# Designing a helical minibinder for an Mss4-like protein

A glutamate set among aromatic rings and cysteines marks the binding site on this Mss4-like protein from the Sordariales. It lies on one of the target's strands, where a two-helix binder of 67 residues meets it.

Target sequence: MHCATGPATATEIAPRPLRLALTNNHETFTQRMLLSRILPNPASIFRSSQPRTLRLSQTIASTPSPAFQIRNPLQTFIMSIHMKGHCVCKNLQYSLELESLDDARTTLCHCNSCKRAFGTNYGLTTKVPLKGFKYETGTPKLFKQHNGVTREFCDNCGAYICEYGEEAADKFRYIMWGSFNEPEKVPPKGEFFCKNKPKWMPDIPDTFRKQEIKE

Starting binder sequence: DRAERLARLLDRVDAENEREYAEFEAELRAQGGLSEEEIAAILEELQIWQADARDKSRMHGLDDEDQ

Here is the predicted structure of the unmutated complex.
């Protein structure tokens, strides 16, 4: 029900998964989608002035060299966002460089494969571009599943670091959310395979929800 | 075989995504008060999430219930 498409019963309002998110105070999903694009950290007002005071803008305003590329204001809002993480034993450490936190999308996956791989009631991964992801210390061990999914982990402590499928192996990584040093910077915003969500689990507010998408 | 099963699964995912997109667009327009630019931005965000869901379906959608 609260994972967007719970079993239909006489006592349930049975809207579609996306409409359930929309019908929880009709304007909520629309406003959340707009806020998510403009203000990913909703602790402040809707219109953040952060880009106007960026150090890149100050640096450009005092530009001393003619060979310096002139950036339009949209380009001066592009900052490198750095995140780091490690396995339990720290033998395997990584860095992540992003142009925006919007490029890092964290989801819960309620599929049975994720439950087994994580040993918990869901998988929790952050999808990031491969380009900015780098192991700084150590080399992961790889396990390739029969379905084409590759998992990378620390062979000393067993900690799971990331996964990816064959089709996107050169484009993205799904990083295990708990391996980040500051995971709260990228809170979950989506849930997939919601039909398999345990009944005891409370709803997470303001997530994009997909019901069962297998078979 | 497995490749055919995966193709049929992704066809169903694509059909569901297409229906979701059309229904969500109709709801956004029925609310009123949104510019075309705002509607386009919201629909673009929906498509980003739909693509993520499709990729997870490709990775896990035929998985371990057959094991």
């Amino acid at each position: 029900m609260h994972c967007a498409t719970g079993p239909a019963t006489a006592t349930e309002i049975a809207p579609r998964p996306l409409r359930l998110a929309l019908t929880n105070n009709h304007e909520t999903f629309t406003q959340r989608m707009l806020l998510s694009r403009i203000l990913p950290n909703p602790a402040s007002i809707f219109r953040s002035s952060q880009p106007r005071t960026l150090r890149l803008s100050q640096t450009i305003a005092s530009t001393p060299s003619p060979a310096f590329q002139i950036r339009n204001p949209l380009q001066t809002f592009i900052m490198s966002i750095h995140m780091k993480g490690h396995c339990v034993c720290k033998n395997l450490q990584y860095s992540l460089e992003l142009e925006s936190l919007d490029d890092a999308r964290t989801t819960l996956c309620h599929c049975n494969s994720c439950k087994r791989a994580f040993g918990t009631n869901y998988g929790l991964t952050t999808k990031v571009p491969l380009k900015g992801f780098k192991y700084e210390t150590g080399t992961p061990k790889l396990f390739k599943q029969h379905n084409g999914v590759t998992r990378e982990f620390c062979d000393n402590c067993g900690a799971y670091i990331c996964e990816y499928g064959e089709e996107a192996a050169d484009k993205f990584r799904y990083i295990m959310w708990g391996s980040f040093n500051e995971p709260e910077k990228v809170p979950p915003k989506g849930e997939f395979f919601c039909k398999n969500k345990p009944k005891w689990m409370p709803d997470i507010p303001d997530t994009f929800r997909k019901q069962e998408i297998k078979e | 075989d497995r490749a055919e099963r995966l193709a049929r699964l992704l066809d169903r995912v694509d059909a569901e995504n297409e229906r979701e997109y059309a229904e969500f667009e109709a709801e956004l327009r029925a609310q009123g008060g949104l510019s075309e630019e705002e509607i386009a931005a919201i629909l673009e965000e929906l498509q980003i999430w739909q693509a993520d869901a499709r990729d997870k379906s490709r990775m896990h959608g035929l998985d371990d219930e057959d094991q």

All structures and effects on binding described here come from computation, and none has been measured.

Helix 2 makes most of the starting interface. Binder K56 and H60 both engage that glutamate, the target's E163, and binder M59 rests against it. Nearby, binder D52 pairs with the target's R105 and K127, while binder W49 lies between the target's R105 and F208. Helix 1 runs along the target's C-terminal tail and reaches its N-terminal region.

Each variant is built on the template, meaning the best design so far, and is compared with it. Changes are always to the binder.

## The site around E163 and its edges

The first variant combines E16R, E45R and H60T. E16 grazes the target's tail, E45 rests on the target's M33, and H60 hydrogen-bonds to the target's E163 while touching C111, C114 and F193. Predicted affinity is about the same, so the template stays. The binder adopts a different pose, with R16 reaching the target's G6 and A8, R45 pairing with its E212, and T60 touching its C111 and S113. These new contacts may offset the lost histidine bond.

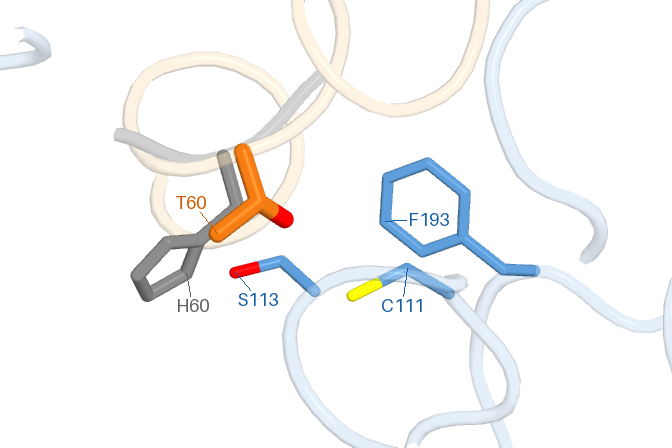
H60T near the target's C111, S113 and F193, with the old binder laid onto the new pose, the old side chain gray, the new one orange and target residues blue. These views use one predicted model apiece and draw its polar contacts as dashes; the text counts only contacts that most of the models share.

E27V, K56R and M59A come next. E27 touches the target's L22, K56 bonds to its T125 and E163, and M59 spreads over a patch including its V149, Y164 and Y174. Computed binding goes down. In a shifted pose, R56 keeps the salt bridge but loses the bond to T125, V27 makes little contact, and A59 retains only a backbone hydrogen bond to the target's N147. Losing the methionine's packing is a plausible cause, though it is not isolated.

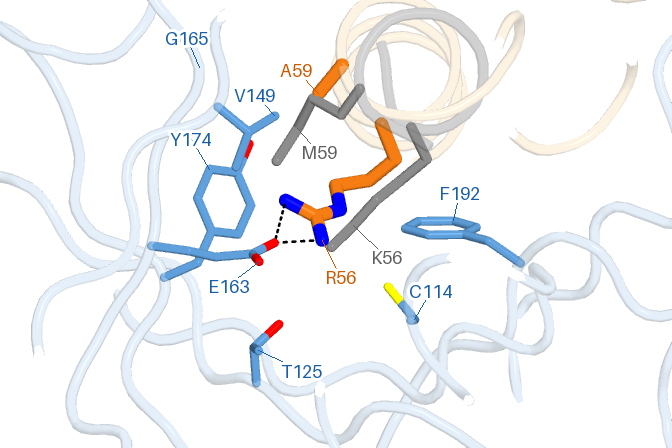
K56R and M59A with the target's T125, V149, E163, Y174 and F192.

Another variant carries E45V, D52H and H60Q, replacing side chains that meet the target's M33, its R105 and K127, and its E163, respectively. Predicted binding is much weaker. No reliable pose emerges, so the new contacts are unknown. D52H is a reasonable suspect, because a mostly neutral histidine cannot replace a carboxylate between two positive groups, but the other changes may contribute.

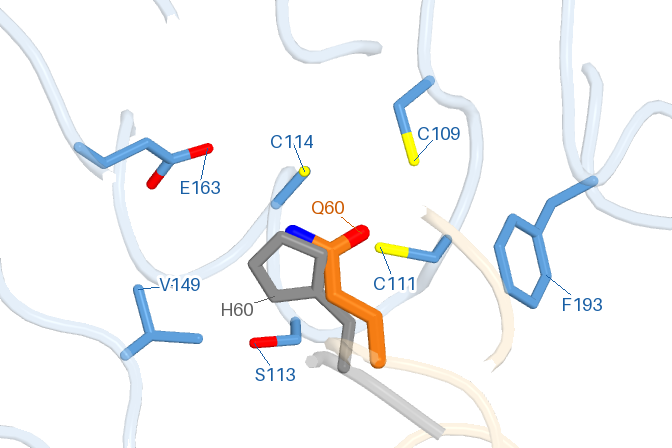
H60Q with the target's C111, C114, E163 and F193.

H60Y, made alone, puts a larger ring where histidine meets the target's cysteines and E163. Computed binding holds level, and the change is not kept. Y60 preserves the hydrogen bond to E163, adds one to the target's R151 and covers more surface, while binder K56 loses its bond to the target's T125. The site seems to have room for tyrosine, with gains and losses roughly balanced.

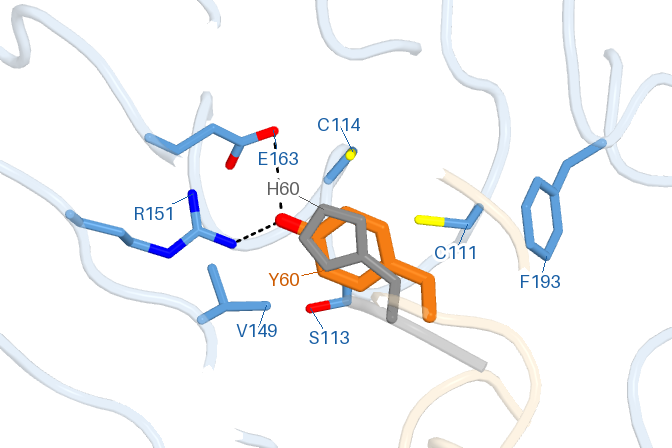
H60Y among the target's C111, C114, R151, E163 and F193.

F24L, D55F and D64G are made together. F24 leans on the target's F29, D55 hydrogen-bonds to its Y174, and D64 only brushes its N112 and R116. Predicted affinity decreases sharply, and the binder cannot be placed with confidence. Phenylalanine cannot make the aspartate's hydrogen bond, and glycine may loosen the end of helix 2, but there are no contacts to show which change matters.

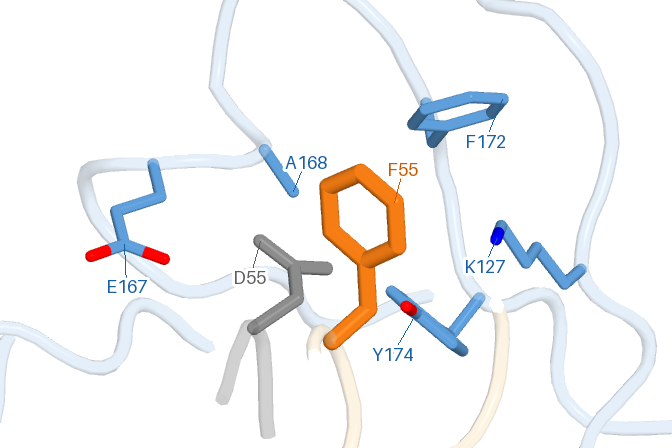
D55F with the target's K127, E167, F172 and Y174.

## Along the target's C-terminal tail

R12H replaces an arginine that lies against the target's last residue, E215. Predicted binding is essentially unchanged, and R12 stays. H12 makes only a glancing contact with the target's I213, while binder E20 and D55 pick up the target's F208 and F172, respectively. The arginine's contact appears to be minor or easily compensated.

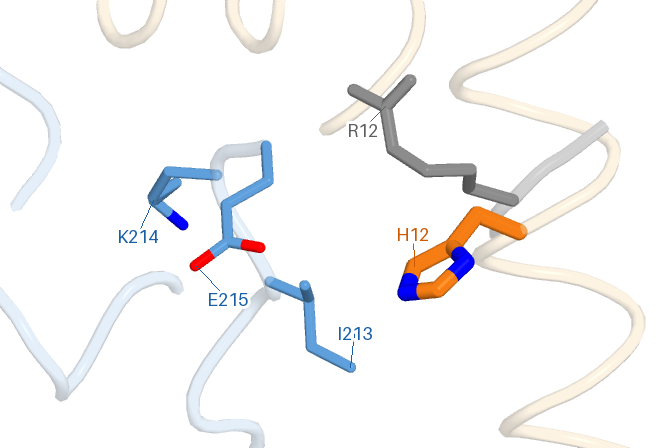
R12H beside the target's I213, K214 and E215.

In the variant with N17R, R19N and E65D, the original N17 hydrogen-bonds to the target's K210, R19 has no stable partner, and E65 skims the target's E212. Computed binding goes down steeply. None of the new residues holds a contact, and as the pose shifts, binder E20 loses its salt bridge to K210 and binder V13 leaves the target's I213. An arginine at position 17 could repel K210 and unsettle helix 1, although it is not tested alone.

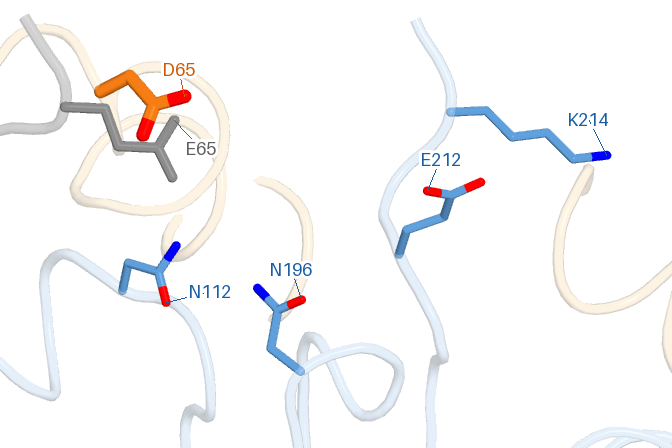
E65D with the target's N112, N196, E212 and K214.

S57Y changes a small helix 2 residue that scarcely reaches the target's F193. Predicted affinity increases, and this variant becomes the template. Y57 lies against both F193 and the target's I213, so the ring probably fills a space between the central site and the tail that serine leaves open. Binder E20 and E27 also gain contacts, with the target's F208 and H26.

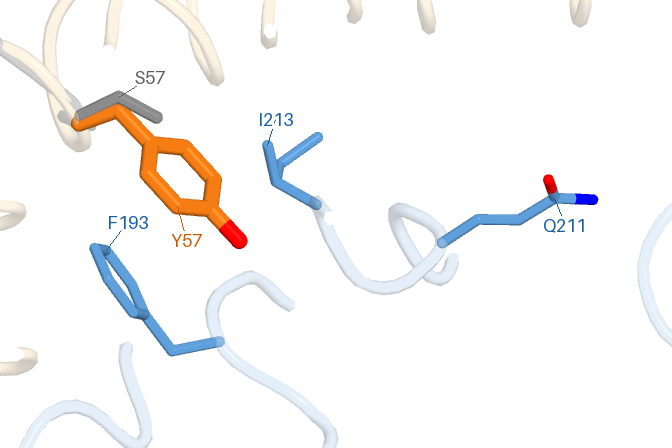
S57Y with the target's F193, Q211 and I213.

On the Y57 template, E16Q removes the charge from a side chain resting on the target's I213. Computed binding hardly moves, so the template keeps E16. Q16 still touches I213 and adds a hydrogen bond to the backbone of the target's Q211. Binder E20 and E27 lose their contacts with the target's F208 and H26, which may cancel that gain.

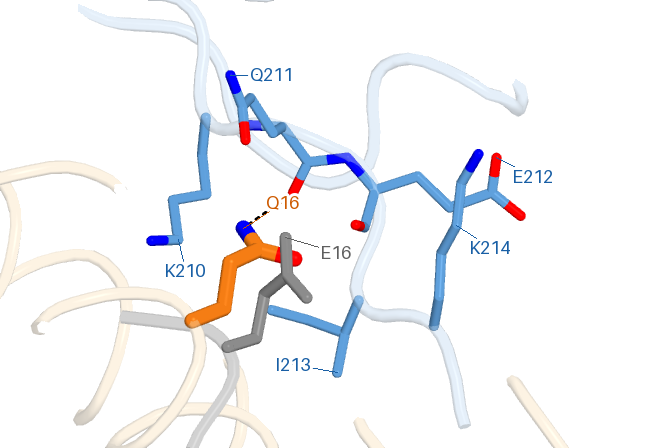
E16Q along the target's tail from K210 to K214.

R12E, E20D and E38Q follow. R12 bonds to the backbone of the target's K214, E20 pairs with its K210 and touches its F208, and E38 has no lasting contact. Predicted binding is weaker. The pose shifts, E12 settles on the target's I213, D20 hardly reaches K210, and Q38 remains free. Aspartate may be too short for the salt bridge, which passes to binder E16, but the charge reversal at position 12 could also count.

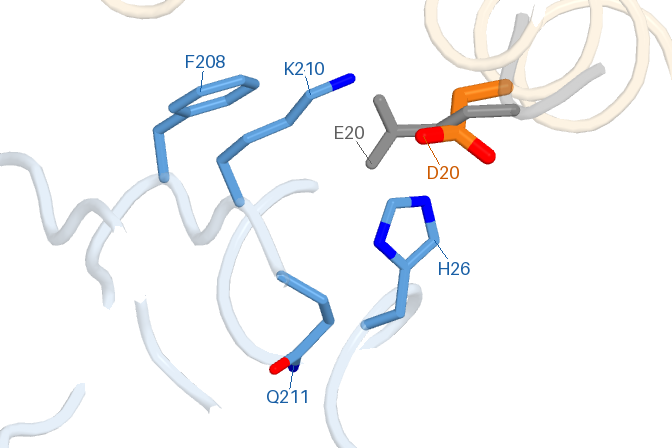
E20D with the target's H26, F208, K210 and Q211.

## Facing the target's N-terminal region

F24W, D55Y and R58Q alter both helices. F24 sits against the target's H26, F29 and T30, D55 bonds to its Y174, and R58 forms a salt bridge with its E167. Predicted affinity stays about level, and the changes are dropped. In a shifted pose, W24 moves to the target's F208, Y55 meets its F172, and Q58 still touches E167 without the charge pairing. New aromatic packing may make up for the lost polar contacts.

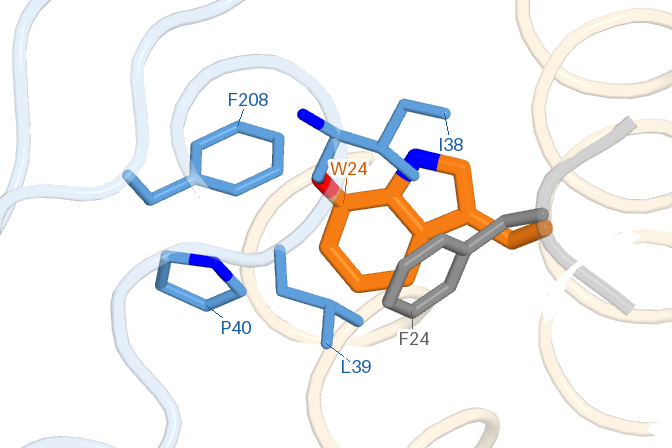
F24W with the target's I38, L39, P40 and F208, the old binder laid onto the new pose.

E45I swaps the glutamate lying on the target's M33 for a branched hydrophobic residue. There is no clear change in computed binding, and E45 remains. I45 finds the target's L20, I38 and L39 as the pose shifts, and binder F24 trades the target's H26 and F29 for its L34, R37 and I38. This region seems to offer alternative contacts of similar value.

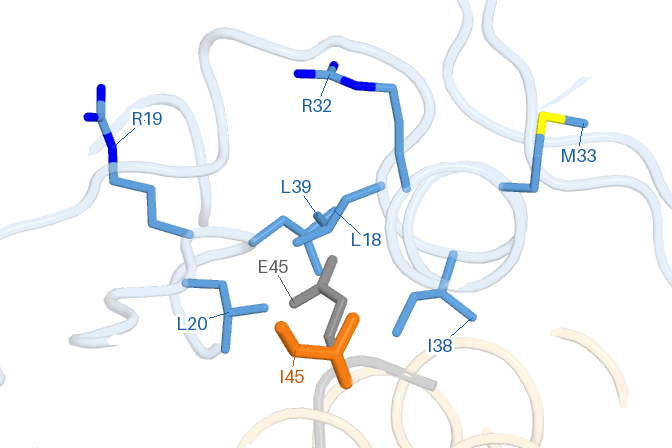
E45I with the target's L20, M33, I38 and L39.

The next variant joins F24Y, Q31E and A41R. Of the old residues, only F24 has steady partners, the target's H26, F29 and T30. Predicted binding is comparable, leaving the template in place. Y24 adds hydrogen bonds to H26 and T30, and E31 bonds to the backbone of the target's R19. R41, however, sits close to the target's R37, where repulsion may offset those additions.

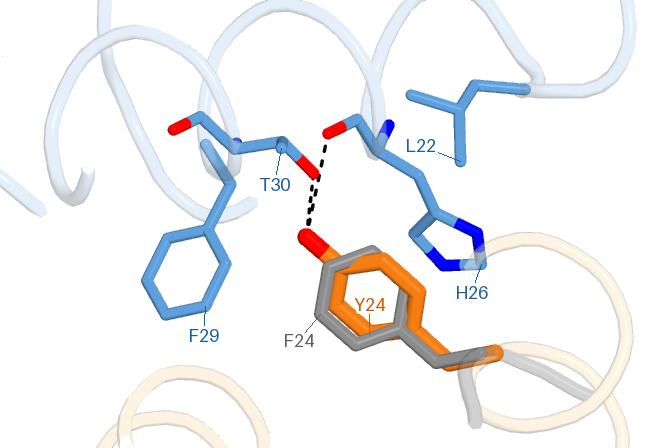
F24Y with the target's L22, H26, F29 and T30.

L46F enlarges a leucine that touches the target's F29 and F208. Computed binding is much as before, and leucine is retained. F46 keeps both partners and adds the target's H26, while binder D55 exchanges its bond to the target's Y174 for a salt bridge with K127. Leucine probably already supplies the useful hydrophobic contact here.

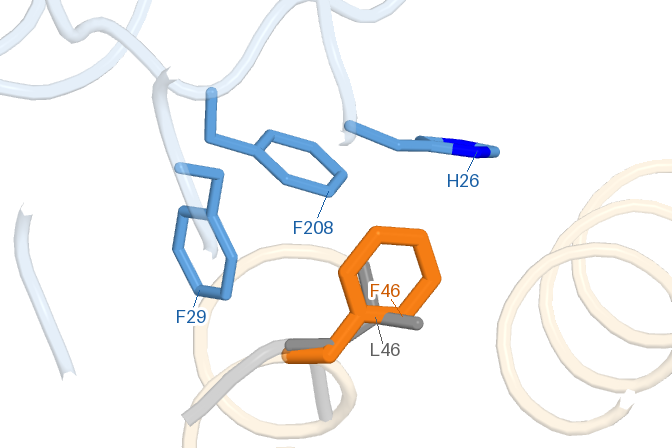
L46F with the target's H26, F29 and F208.

E37A trims a glutamate near the start of helix 2 that has no consistent target contact. Predicted affinity is effectively the same, and the change is not carried forward. A37 just brushes the target's L39, as would be expected of a position outside the main interface.

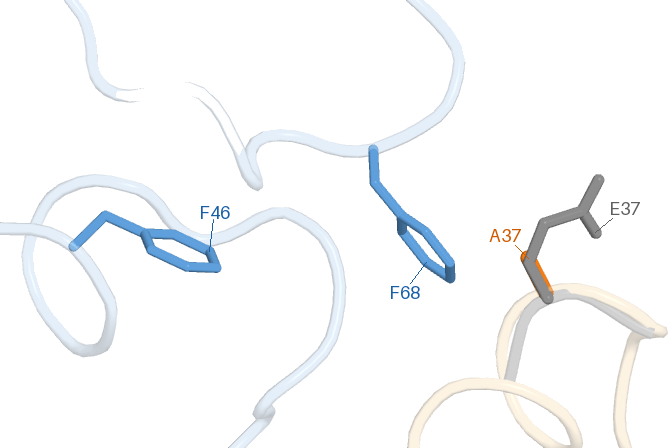
E37A with the target's F46 and F68.

## The central site and its flanks

E16Q, F24A and H60Y are combined on the Y57 template. E16 touches the target's I213, F24 covers its H26, F29 and T30, and H60 bonds to its E163 beside the cysteines. Computed binding goes up, and all three changes enter the template. Q16 hydrogen-bonds to the target's K210 and to the backbone of Q211 and E212. Y60 keeps the bond to E163 and extends its packing to the target's S113. A24 makes little contact, but binder E27 now bonds to the target's T28 and T30.

E16Q and H60Y each make little difference alone, the latter on the starting design, and F24A is never isolated. Removing the ring may let helix 1 settle differently, but the gain can only be assigned to the combination.

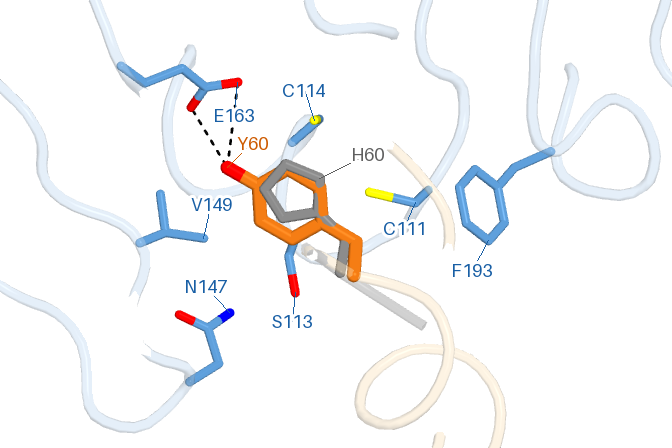
H60Y with the target's C111, S113, C114, V149, E163 and F193.

Q31I, E37W and A53L each add hydrophobic character. Binder Q31 touches the target's L34, E37 is free, and A53 lies against the target's F192 and K210. Predicted affinity decreases. I31 and L53 keep the same partners and W37 reaches the target's P42, but binder Q16 and N17 both lose their hydrogen bonds to K210. Leucine at position 53 may crowd that lysine, though the three changes are not separated.

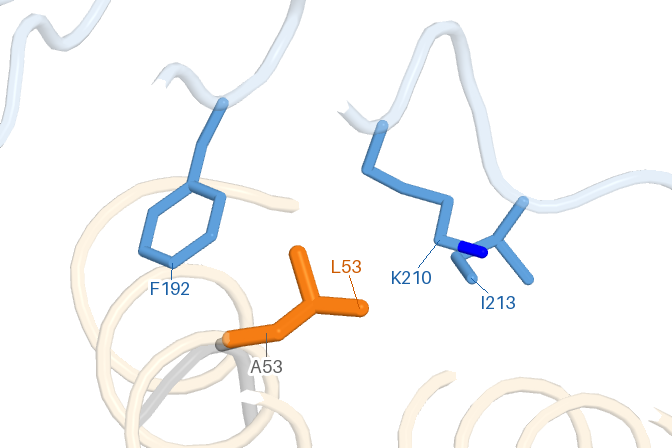
A53L with the target's F192, K210 and I213.

D55V replaces the aspartate that hydrogen-bonds to the target's Y174. Predicted binding is neither clearly stronger nor weaker, so D55 stays. V55 rests on the target's F172, and binder M59 loses its contact with the target's E163. As with the earlier tyrosine at this position, nonpolar packing seems able to stand in for the hydrogen bond.

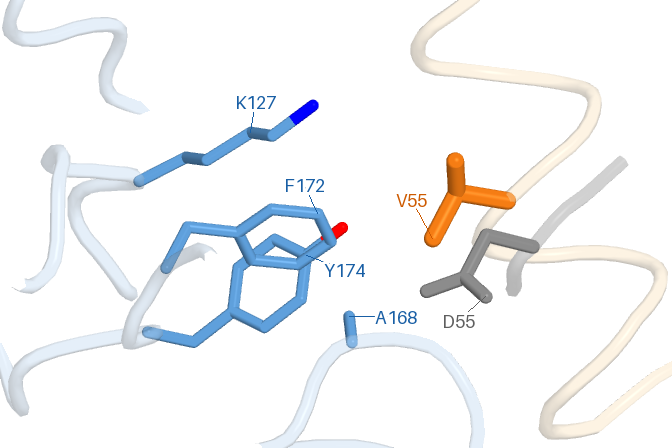
D55V with the target's K127, A168, F172 and Y174.

## The whole interface

The best design carries E16Q, F24A, S57Y and H60Y, and its predicted binding is far stronger than that of the start, with a confidently modelled interface.

Final binder sequence: DRAERLARLLDRVDAQNEREYAEAEAELRAQGGLSEEEIAAILEELQIWQADARDKYRMYGLDDEDQ

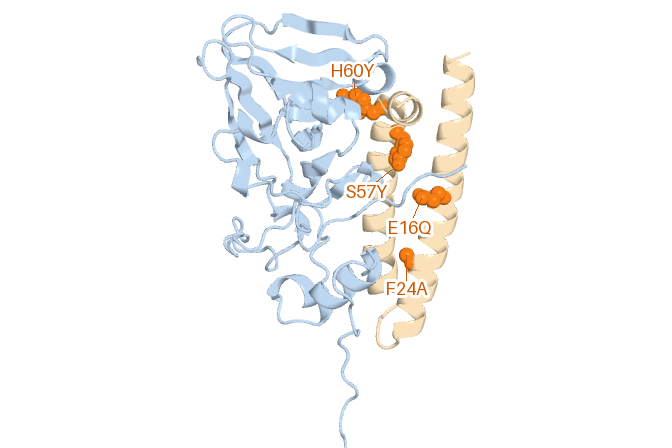
The final complex, with the target pale blue, the binder pale orange and the side chains that differ from the start as orange spheres.

The predictions favor a binder whose second helix matches the target's charges and covers its aromatic rings. D52 pairs with the target's R105 and K127, K56 pairs with its E163, and W49 and M59 supply broad packing, although none of these four is changed alone. Tyrosine at position 57, spanning the target's F193 and I213, is the one change that raises predicted affinity by itself. Position 60 suits a ring that can hydrogen-bond to E163, either histidine or tyrosine.

On helix 1, the predictions favor polar side chains around the target's K210: glutamine at 16, asparagine at 17 and glutamate at 20. Binder positions 24, 37, 45, 46 and 55 are more permissive, and extra contacts there bring no clear gain.

The changes to avoid are inferred from combined variants. They are removing the acid at 52, cutting back the methionine at 59, shortening the glutamate at 20, and placing a positive charge at 17 or bulk at 53, both beside the target's K210.